# Nanobody substitutions at the interface with YabP

The target is sporulation protein YabP from Clostridia.

Target sequence: MENTRGTNRAEVQNITIENREKVHVTGVQNVVSFDNEAVVLETALGLLTIKGQELHINKLNLDDGQLAVDGEVLSLTYSDRSGIIGKSGSFFSRMFK

Starting nanobody (VHH), numbered sequentially along the chain: EVQLVESGGGLVQPGRSLTLSCAASGFTGYILAVGWYRQAPGKQRELVAAIVGGLIYYADSVKGRFTISRDNAKNSIYLQMNSLRPEDTALYYCAAKELSSGGQTLYWGQGTQVTVSS

Here is the predicted structure of the unmutated complex.
Amino acid sequence: MENTRGTNRAEVQNITIENREKVHVTGVQNVVSFDNEAVVLETALGLLTIKGQELHINKLNLDDGQLAVDGEVLSLTYSDRSGIIGKSGSFFSRMFK
Amino acid sequence: EVQLVESGGGLVQPGRSLTLSCAASGFTGYILAVGWYRQAPGKQRELVAAIVGGLIYYADSVKGRFTISRDNAKNSIYLQMNSLRPEDTALYYCAAKELSSGGQTLYWGQGTQVTVSS
């Protein structure tokens, strides 16, 4: 069975939302921030922010780039990484509160 | 039981280098953030360097002189400190935030003293 020569191509990212209660995301490179109202993920397509309420991890496997989040889902938004870099001082210090 | 244990502090002359190590053990979840703080006598504790996800932060006072790194195989976090100055004198703490299905937990080490003096 021939492997694709797309090993250097951008991976396909899929997002599945079940009943606004569960989000499955592929192509996740890192978890940047995770609390009960917002999850920020680093992906090859940019930063992905999932906003909601009572968010928590169901499953996380970064070897496969898989993340499952349970809770009430309100929005999903892509953004460029430059916004976080521009506010990096307070963003980083908040991670250790 | 989660533990963070710092080592590598000491007394050094200005312009010299030190490497701080933080041995991490007992983590079962994803380590969302790691960082180094420092606190000089009479001053507030300040964030020196951090790795959060794939993002790296340095305080302006240490940019170009300090390098944070992480070795997942050894469960260790490092702070390479070059061109040390007397104002770098402080107690240095390692910190890590673990993300698991039970939520997020912040852990701190006990600290290692760095003294830069003639």

All structures and binding effects here are computed predictions, not experimental measurements.

## The target's strands and the edge of its helix

Problem 1. With the starting nanobody as the baseline, say what G35->L and L99->I together do to the interaction with the target.

Solution. They greatly loosen the predicted interaction, so neither is kept. In the baseline, G35 of CDR1 only grazes target F96, while L99 of CDR3 rests against target F34 and I57. The variant cannot be placed reliably. Leucine may overfill the space at 35, or isoleucine's branching may fit badly at 99, but this step cannot separate the two.

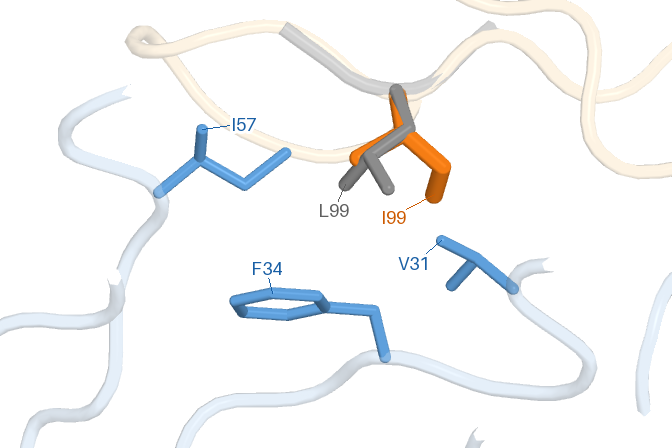
L99->I laid onto the baseline pose, with the old side chain gray, the new one orange, and target V31, F34 and I57 blue. Dashes in these pictures mark polar contacts in a single prediction; the text follows the consensus of the predictions, so the two can differ.

Problem 2. Does G53->Y reduce the binder's affinity for the target?

Solution. Yes, predicted affinity falls, and glycine stays. This CDR2 residue lies just within reach of target N30, V31 and E42. With tyrosine, no dependable binding mode emerges. The position may lack room for a side chain, or the loop may need a backbone shape that glycine adopts most easily.

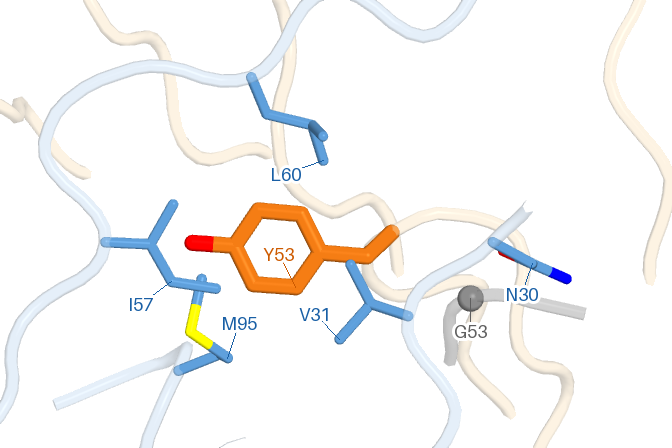
G53->Y beside target N30, V31, I57, L60 and M95.

Problem 3. What verdict would you give Y30->L for binding the target?

Solution. Unfavourable: predicted binding goes down, and the baseline stands. Y30 in CDR1 hydrogen-bonds to the backbone of target V31 and lies against target V31, L60 and L62. Leucine remains hydrophobic but is shorter and has no hydroxyl. Losing that reach and polar tip is a plausible cause, although the variant's own contacts are uncertain.

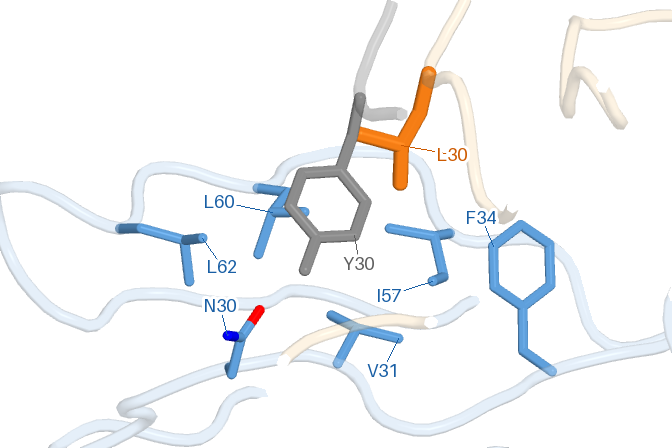
Y30->L with nearby target residues, including V31, L60 and L62.

Problem 4. Would the binder bind better or worse after G53->A?

Solution. Worse, according to the prediction, so G53 remains. Alanine adds only a methyl group near target N30, V31 and E42, yet the complex again has no well-defined arrangement. Tyrosine's bulk is therefore unlikely to be the whole explanation for step 2. Even the smallest addition seems to disturb this part of CDR2.

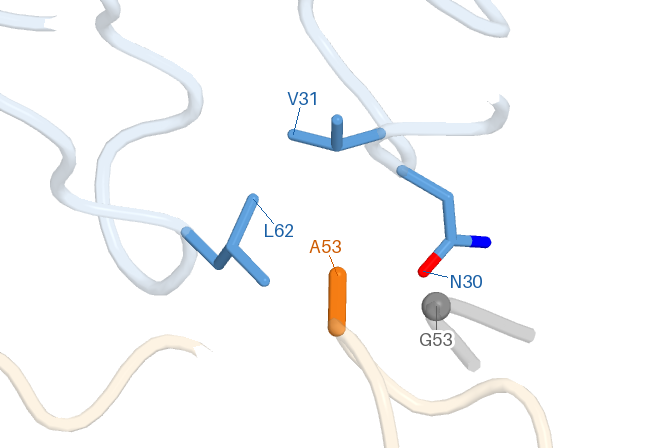
G53->A near target N30, V31 and L62.

Problem 5. Say what L99->Q does to the interaction with the target.

Solution. It loosens the modelled interaction and is set aside. The binder's L99 meets target F34 and I57, two nonpolar strand residues. Glutamine is of similar size, but its amide needs hydrogen-bond partners that those side chains cannot supply. No trustworthy structure shows where it ends up, so this mismatch is an inference.

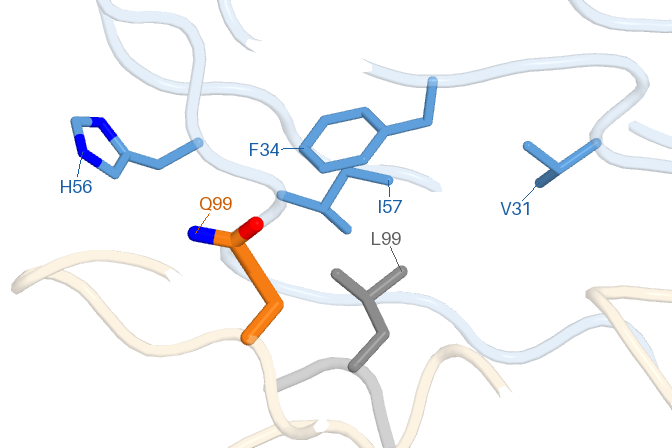
L99->Q with target V31, F34, H56 and I57.

Problem 6. Do L99->D and Q104->K together reduce the binder's affinity?

Solution. Yes, they reduce the computed affinity, and both are dropped. Aspartate puts a charge where leucine covers target F34 and I57, and burying a charge is usually costly. Also in CDR3, lysine replaces a glutamine that hydrogen-bonds to the backbone of target F34. Either substitution could be responsible, and the variant's placement is unresolved.

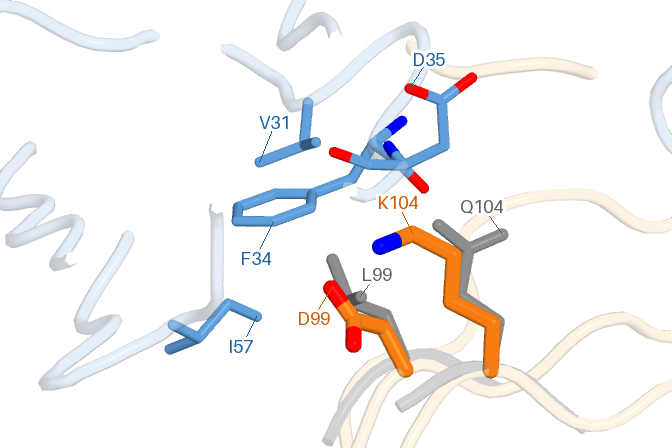
L99->D and Q104->K laid onto the baseline pose, near target V31, F34, D35 and I57.

## Around target F92, M95 and F96

Problem 7. What verdict would you give A33->F?

Solution. Strongly unfavourable: predicted binding drops sharply, and alanine is retained. A33 in CDR1 sits against M95 and F96 of the target helix. A phenyl ring suits such neighbours chemically, but it probably claims space that they already occupy. The variant yields no reliable complex in which to check this.

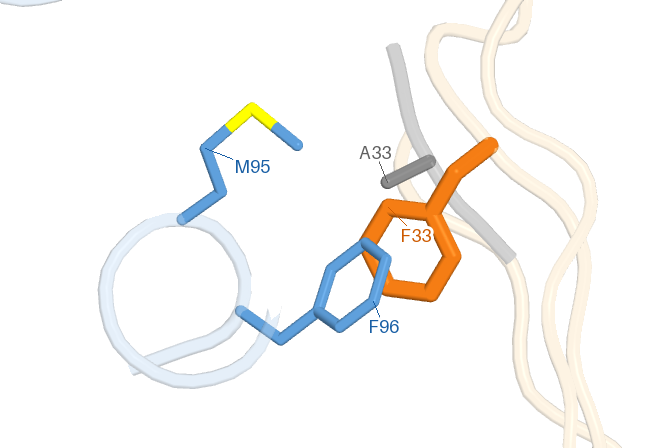
A33->F next to target M95 and F96.

Problem 8. Would the binder bind better or worse after K97->M?

Solution. Much worse, by prediction, so lysine stays. The binder's K97, in CDR3, lies along target M95 and hydrogen-bonds to its backbone. Methionine offers a similarly long, flexible chain without the amino group. Its contacts cannot be assigned with confidence, but the result suggests that lysine's polar end matters and nonpolar contact alone is insufficient.

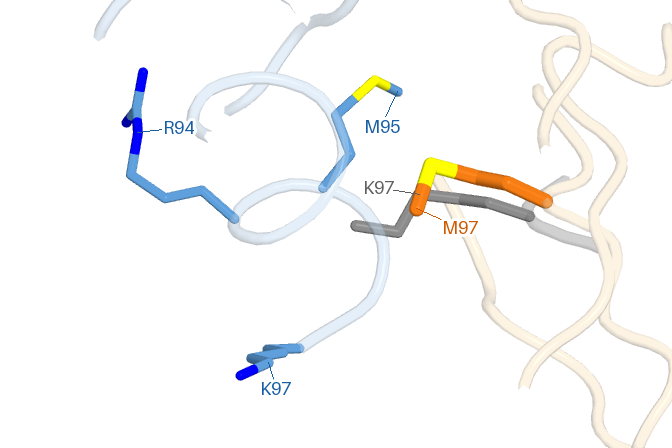
Binder K97->M with target R94, M95 and K97.

Problem 9. Say what L32->H and G53->R together do to the interaction.

Solution. They are predicted to loosen it, and the baseline is unchanged. L32 of CDR1 bridges target V31 on a strand and target M95 on the helix, a nonpolar setting that may suit histidine less well. Arginine replaces the glycine that already appears sensitive. With two substitutions and no settled pose, the loss cannot be apportioned.

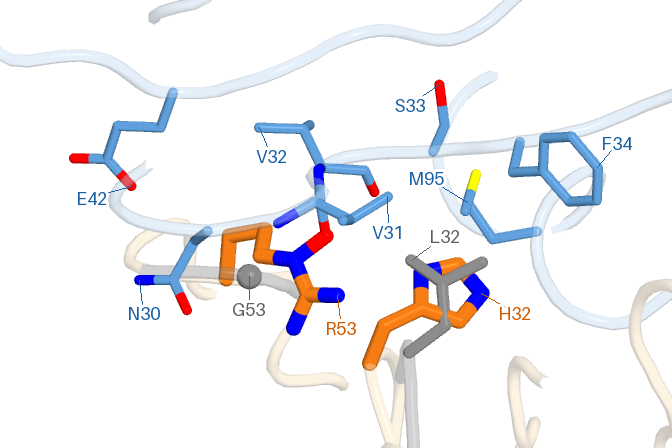
G53->R and L32->H among target residues including N30, V31, E42 and M95.

Problem 10. Does L55->G reduce the binder's affinity for the target?

Solution. Yes, the expected affinity is lower, and the substitution is discarded. L55 in CDR2 leans on target I84 and F92. Glycine removes that side chain and makes the backbone more flexible. The resulting geometry is uncertain, but lost hydrophobic contact is a reasonable explanation.

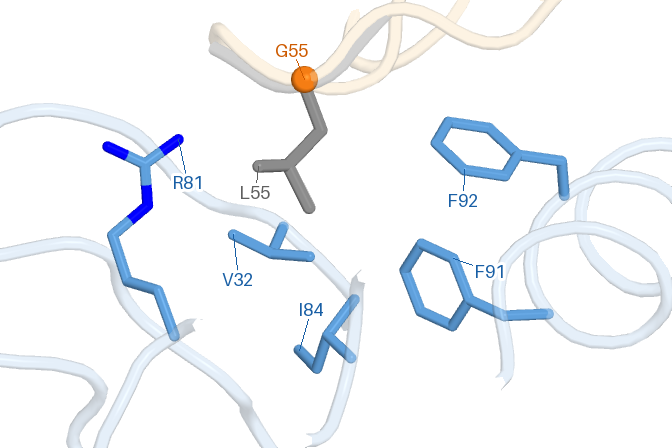
L55->G laid onto the baseline pose, with target V32, R81, I84, F91 and F92.

Problem 11. What verdict would you give V34->T combined with I56->F?

Solution. Unfavourable: computed binding declines, and neither is carried forward. V34 in CDR1 only brushes target F96, and I56 in CDR2 only brushes target F92. These marginal contacts do not explain the result, and the variant has no convincing pose. An indirect effect on the nanobody's own packing is possible.

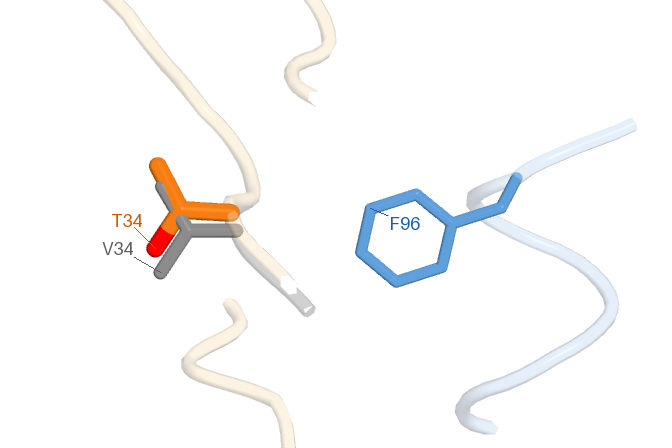
V34->T near target F96.

## The rim at target E42 and N58

Problem 12. Would the binder bind better or worse after L55->Y and S100->E?

Solution. Better, in the prediction, and this variant becomes the baseline. Y55 keeps leucine's contacts with target I84 and F92, reaches target V32 and hydrogen-bonds to target E42. In CDR3, E100 skims target I57 just as serine does.

Elsewhere, binder Y30 and the backbone of G53 gain hydrogen bonds to target N30, and binder S101 gains one to the backbone of target N58. Binder L32 and A33 lose contact with target M95, as does binder V52 with target F91. Tyrosine's ring and hydroxyl seem well matched to a partly nonpolar, partly charged site, but neither substitution is tested alone, so the gain belongs to the pair.

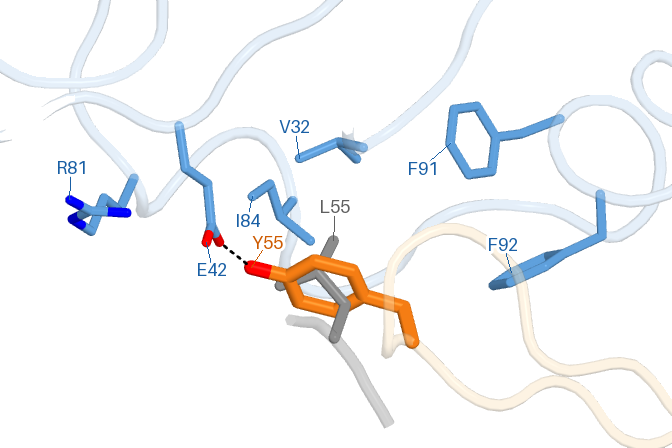
L55->Y with target V32, E42, R81, I84, F91 and F92.

Problem 13. Say what S101->R does to the interaction with the target.

Solution. It tightens the predicted interaction and joins the baseline. At this CDR3 position, serine's hydrogen bond to the backbone of target N58 gives way to arginine lying against that residue. Binder V52 gains contact with target F96, while binder Y30 loses its hydrogen bond to target N30. The longer side chain may cover more surface, though this exchange of contacts does not clearly explain the gain.

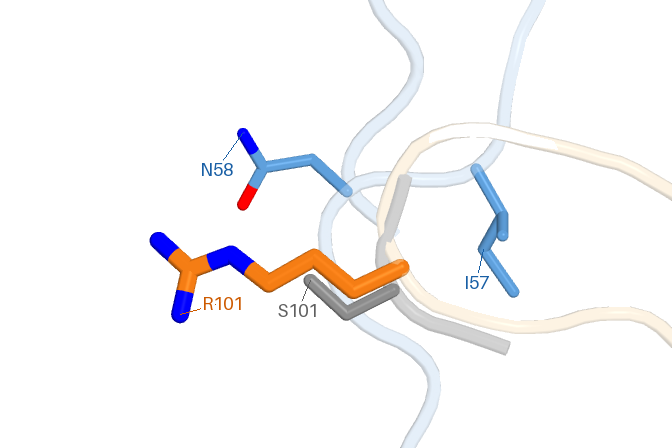
S101->R beside target I57 and N58.

Problem 14. Does G54->S reduce the binder's affinity for the target?

Solution. No, it raises the predicted affinity, and S54 enters the baseline. G54 in CDR2 has no consistent target contact, whereas serine hydrogen-bonds to target E42 through both backbone and side chain. A small hydroxyl donor suits a carboxylate, which probably contributes to the gain.

The neighbours adjust too. Binder Y30 gains hydrogen bonds to target N30 and the V31 backbone, along with packing against V31. Binder L32 loses contact with target S33 and F34, and binder V52 with target F96.

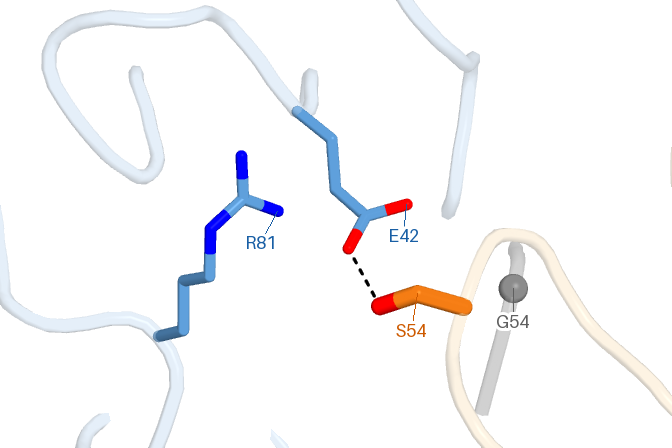
G54->S near target E42 and R81, with the earlier binder laid onto the new pose.

## The helix flanks and neighbouring strands

Problem 15. What verdict would you give A33->F together with K97->Q?

Solution. Very unfavourable: modelled binding falls steeply, and the baseline holds. Binder A33 nestles against target M95 and F96, while binder K97 touches target M95 and hydrogen-bonds to the backbones of target M95 and K97. The variant cannot be positioned with confidence. Glutamine is shorter than lysine and uncharged, but A33->F alone causes a large loss in step 7, so glutamine's share is unknown.

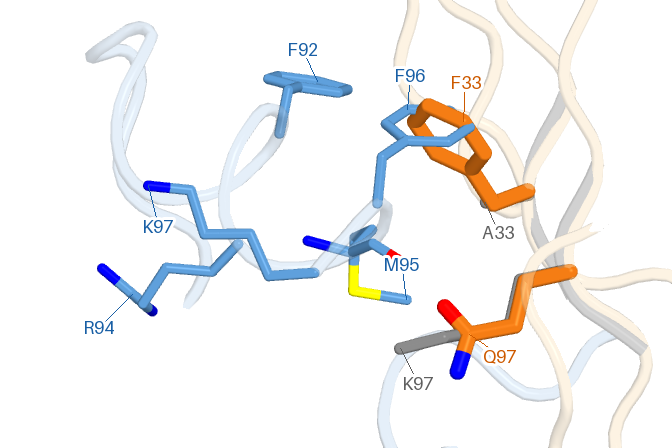
Binder K97->Q and A33->F laid onto the baseline pose, with target F92, R94, M95, F96 and K97.

Problem 16. Would the binder bind better or worse after L106->V?

Solution. Neither: binding is expected to be similar, and the baseline keeps leucine. L106 in CDR3 touches target F96 and K97, while the shorter valine reaches only F96. Binder K97 loses its hydrogen bond to the backbone of target K97, and binder Q104 gains packing against target F34. The contacts with target K97 may be dispensable, or the new one may compensate.

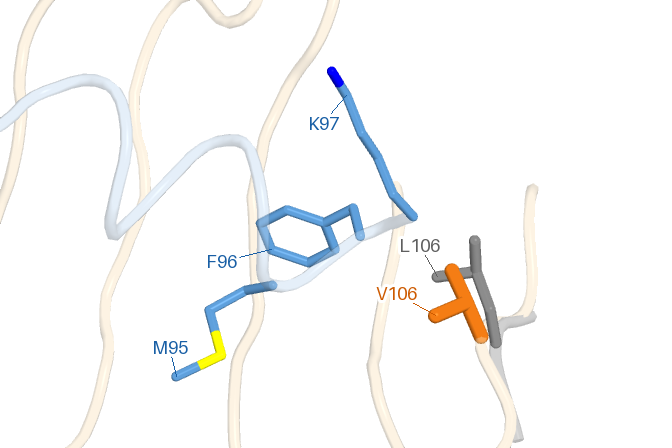
L106->V with target M95, F96 and K97.

Problem 17. Say what G53->T does to the interaction with the target.

Solution. It loosens the computed interaction greatly, so glycine is kept. G53 makes only glancing contact with target N30 and E42. Threonine hydrogen-bonds to target N30 and the V31 backbone, and presses against V31. Binder L32 also gains contact with target F34, and hydrogen bonds form from the binder's S54 backbone to target N30 and from its Y55 to target E42.

However, binder Y30 loses the very interactions with N30 and V31 that threonine acquires. A side chain at 53 may displace Y30 or strain CDR2, either of which would fit the tyrosine, alanine and arginine variants too. New contacts have to be weighed against those they replace.

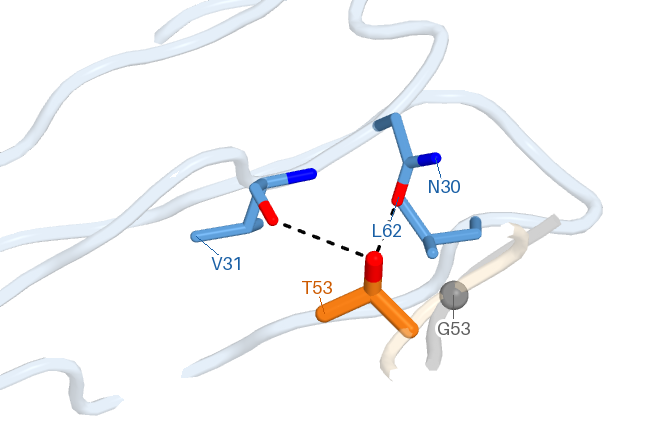
G53->T near target N30, V31 and L62, with the earlier binder laid onto the new pose.

Problem 18. Do I56->T and Y57->L together reduce the binder's affinity?

Solution. Yes, predicted affinity is far lower, and neither CDR2 substitution is adopted. Position 56 stays at the fringe of target F92. Y57 spans target G89 and F92, but leucine retains only F92. The binder's framework residue L47 also loses its contacts with target F92, S93 and F96. The broad ring may help seat the helix against the framework, although a contribution from T56 cannot be excluded.

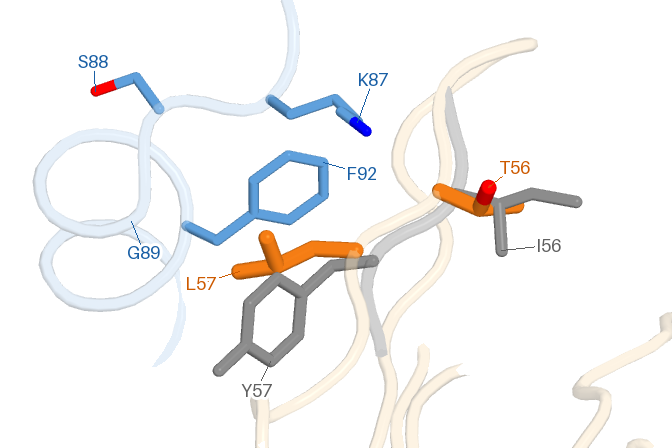
Y57->L and I56->T beside target K87, S88, G89 and F92.

Problem 19. What verdict would you give Y57->F with L99->Q?

Solution. Highly unfavourable: predicted binding goes far down, and the baseline stays. Phenylalanine keeps the ring that meets target G89 and F92 but lacks the hydroxyl. Glutamine replaces a leucine that now contacts target V31, F34, I57 and L60. Step 5 makes a polar residue in that patch a likely contributor, but the variant's pose is undetermined and Y57->F is never tested alone.

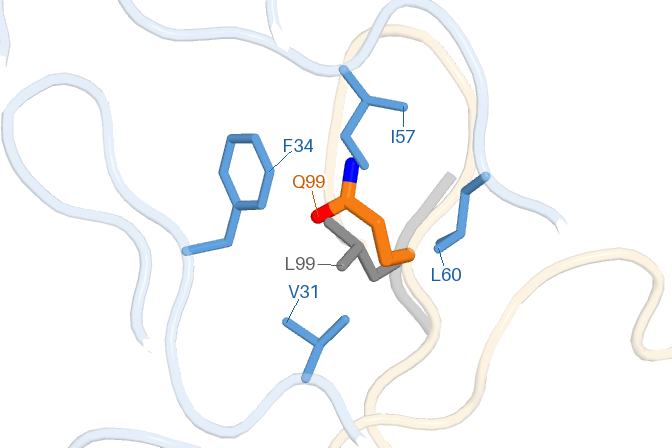
L99->Q laid onto the baseline pose, with target V31, F34, I57 and L60.

## The interface as a whole

The best design is the baseline from step 14, carrying G54->S, L55->Y, S100->E and S101->R. It is predicted to bind far better than the starting nanobody, and its interface is modelled with confidence.

Final sequence: EVQLVESGGGLVQPGRSLTLSCAASGFTGYILAVGWYRQAPGKQRELVAAIVGSYIYYADSVKGRFTISRDNAKNSIYLQMNSLRPEDTALYYCAAKELERGGQTLYWGQGTQVTVSS

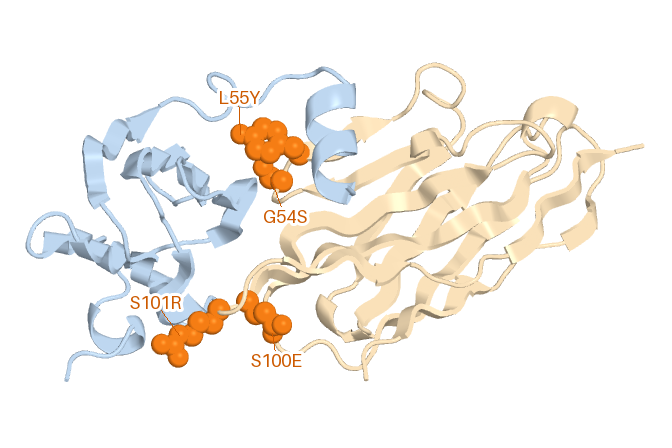
The whole final complex, with the target pale blue, the binder pale orange and the side chains that differ from the start as orange spheres.

Against F92, M95 and F96 of the target helix, the predictions favour a hydrophobic cradle with room inside. The binder builds it from small A33, A50 and A95 together with Y37, L47, V52, Y57 and L106, where valine serves about equally well. Binder K97 adds a long hydrogen-bond donor that reaches the target backbone.

On the target's strands, they favour tyrosine at binder position 30, combining packing with hydrogen bonds to target N30 and V31, and leucine at 99 for the nonpolar patch around target F34 and I57. Binder L32 and Q104 supply further packing and a backbone hydrogen bond, respectively.

At the rim, they favour serine at binder position 54 facing target E42, and arginine at 101, which hydrogen-bonds to the backbone of target N58 in the final model. Binder Y55, introduced alongside E100, ends up against target E42, I85 and F92, with a hydrogen bond to the backbone of target R81.

The predictions argue against bulk at binder position 33, replacing the glycine at 53, removing the side chain at 55, placing a polar residue at 99, or exchanging Y30 or K97 for a purely nonpolar side chain. Enlarging G35 and replacing Y57 also look risky, though that evidence comes only from paired substitutions.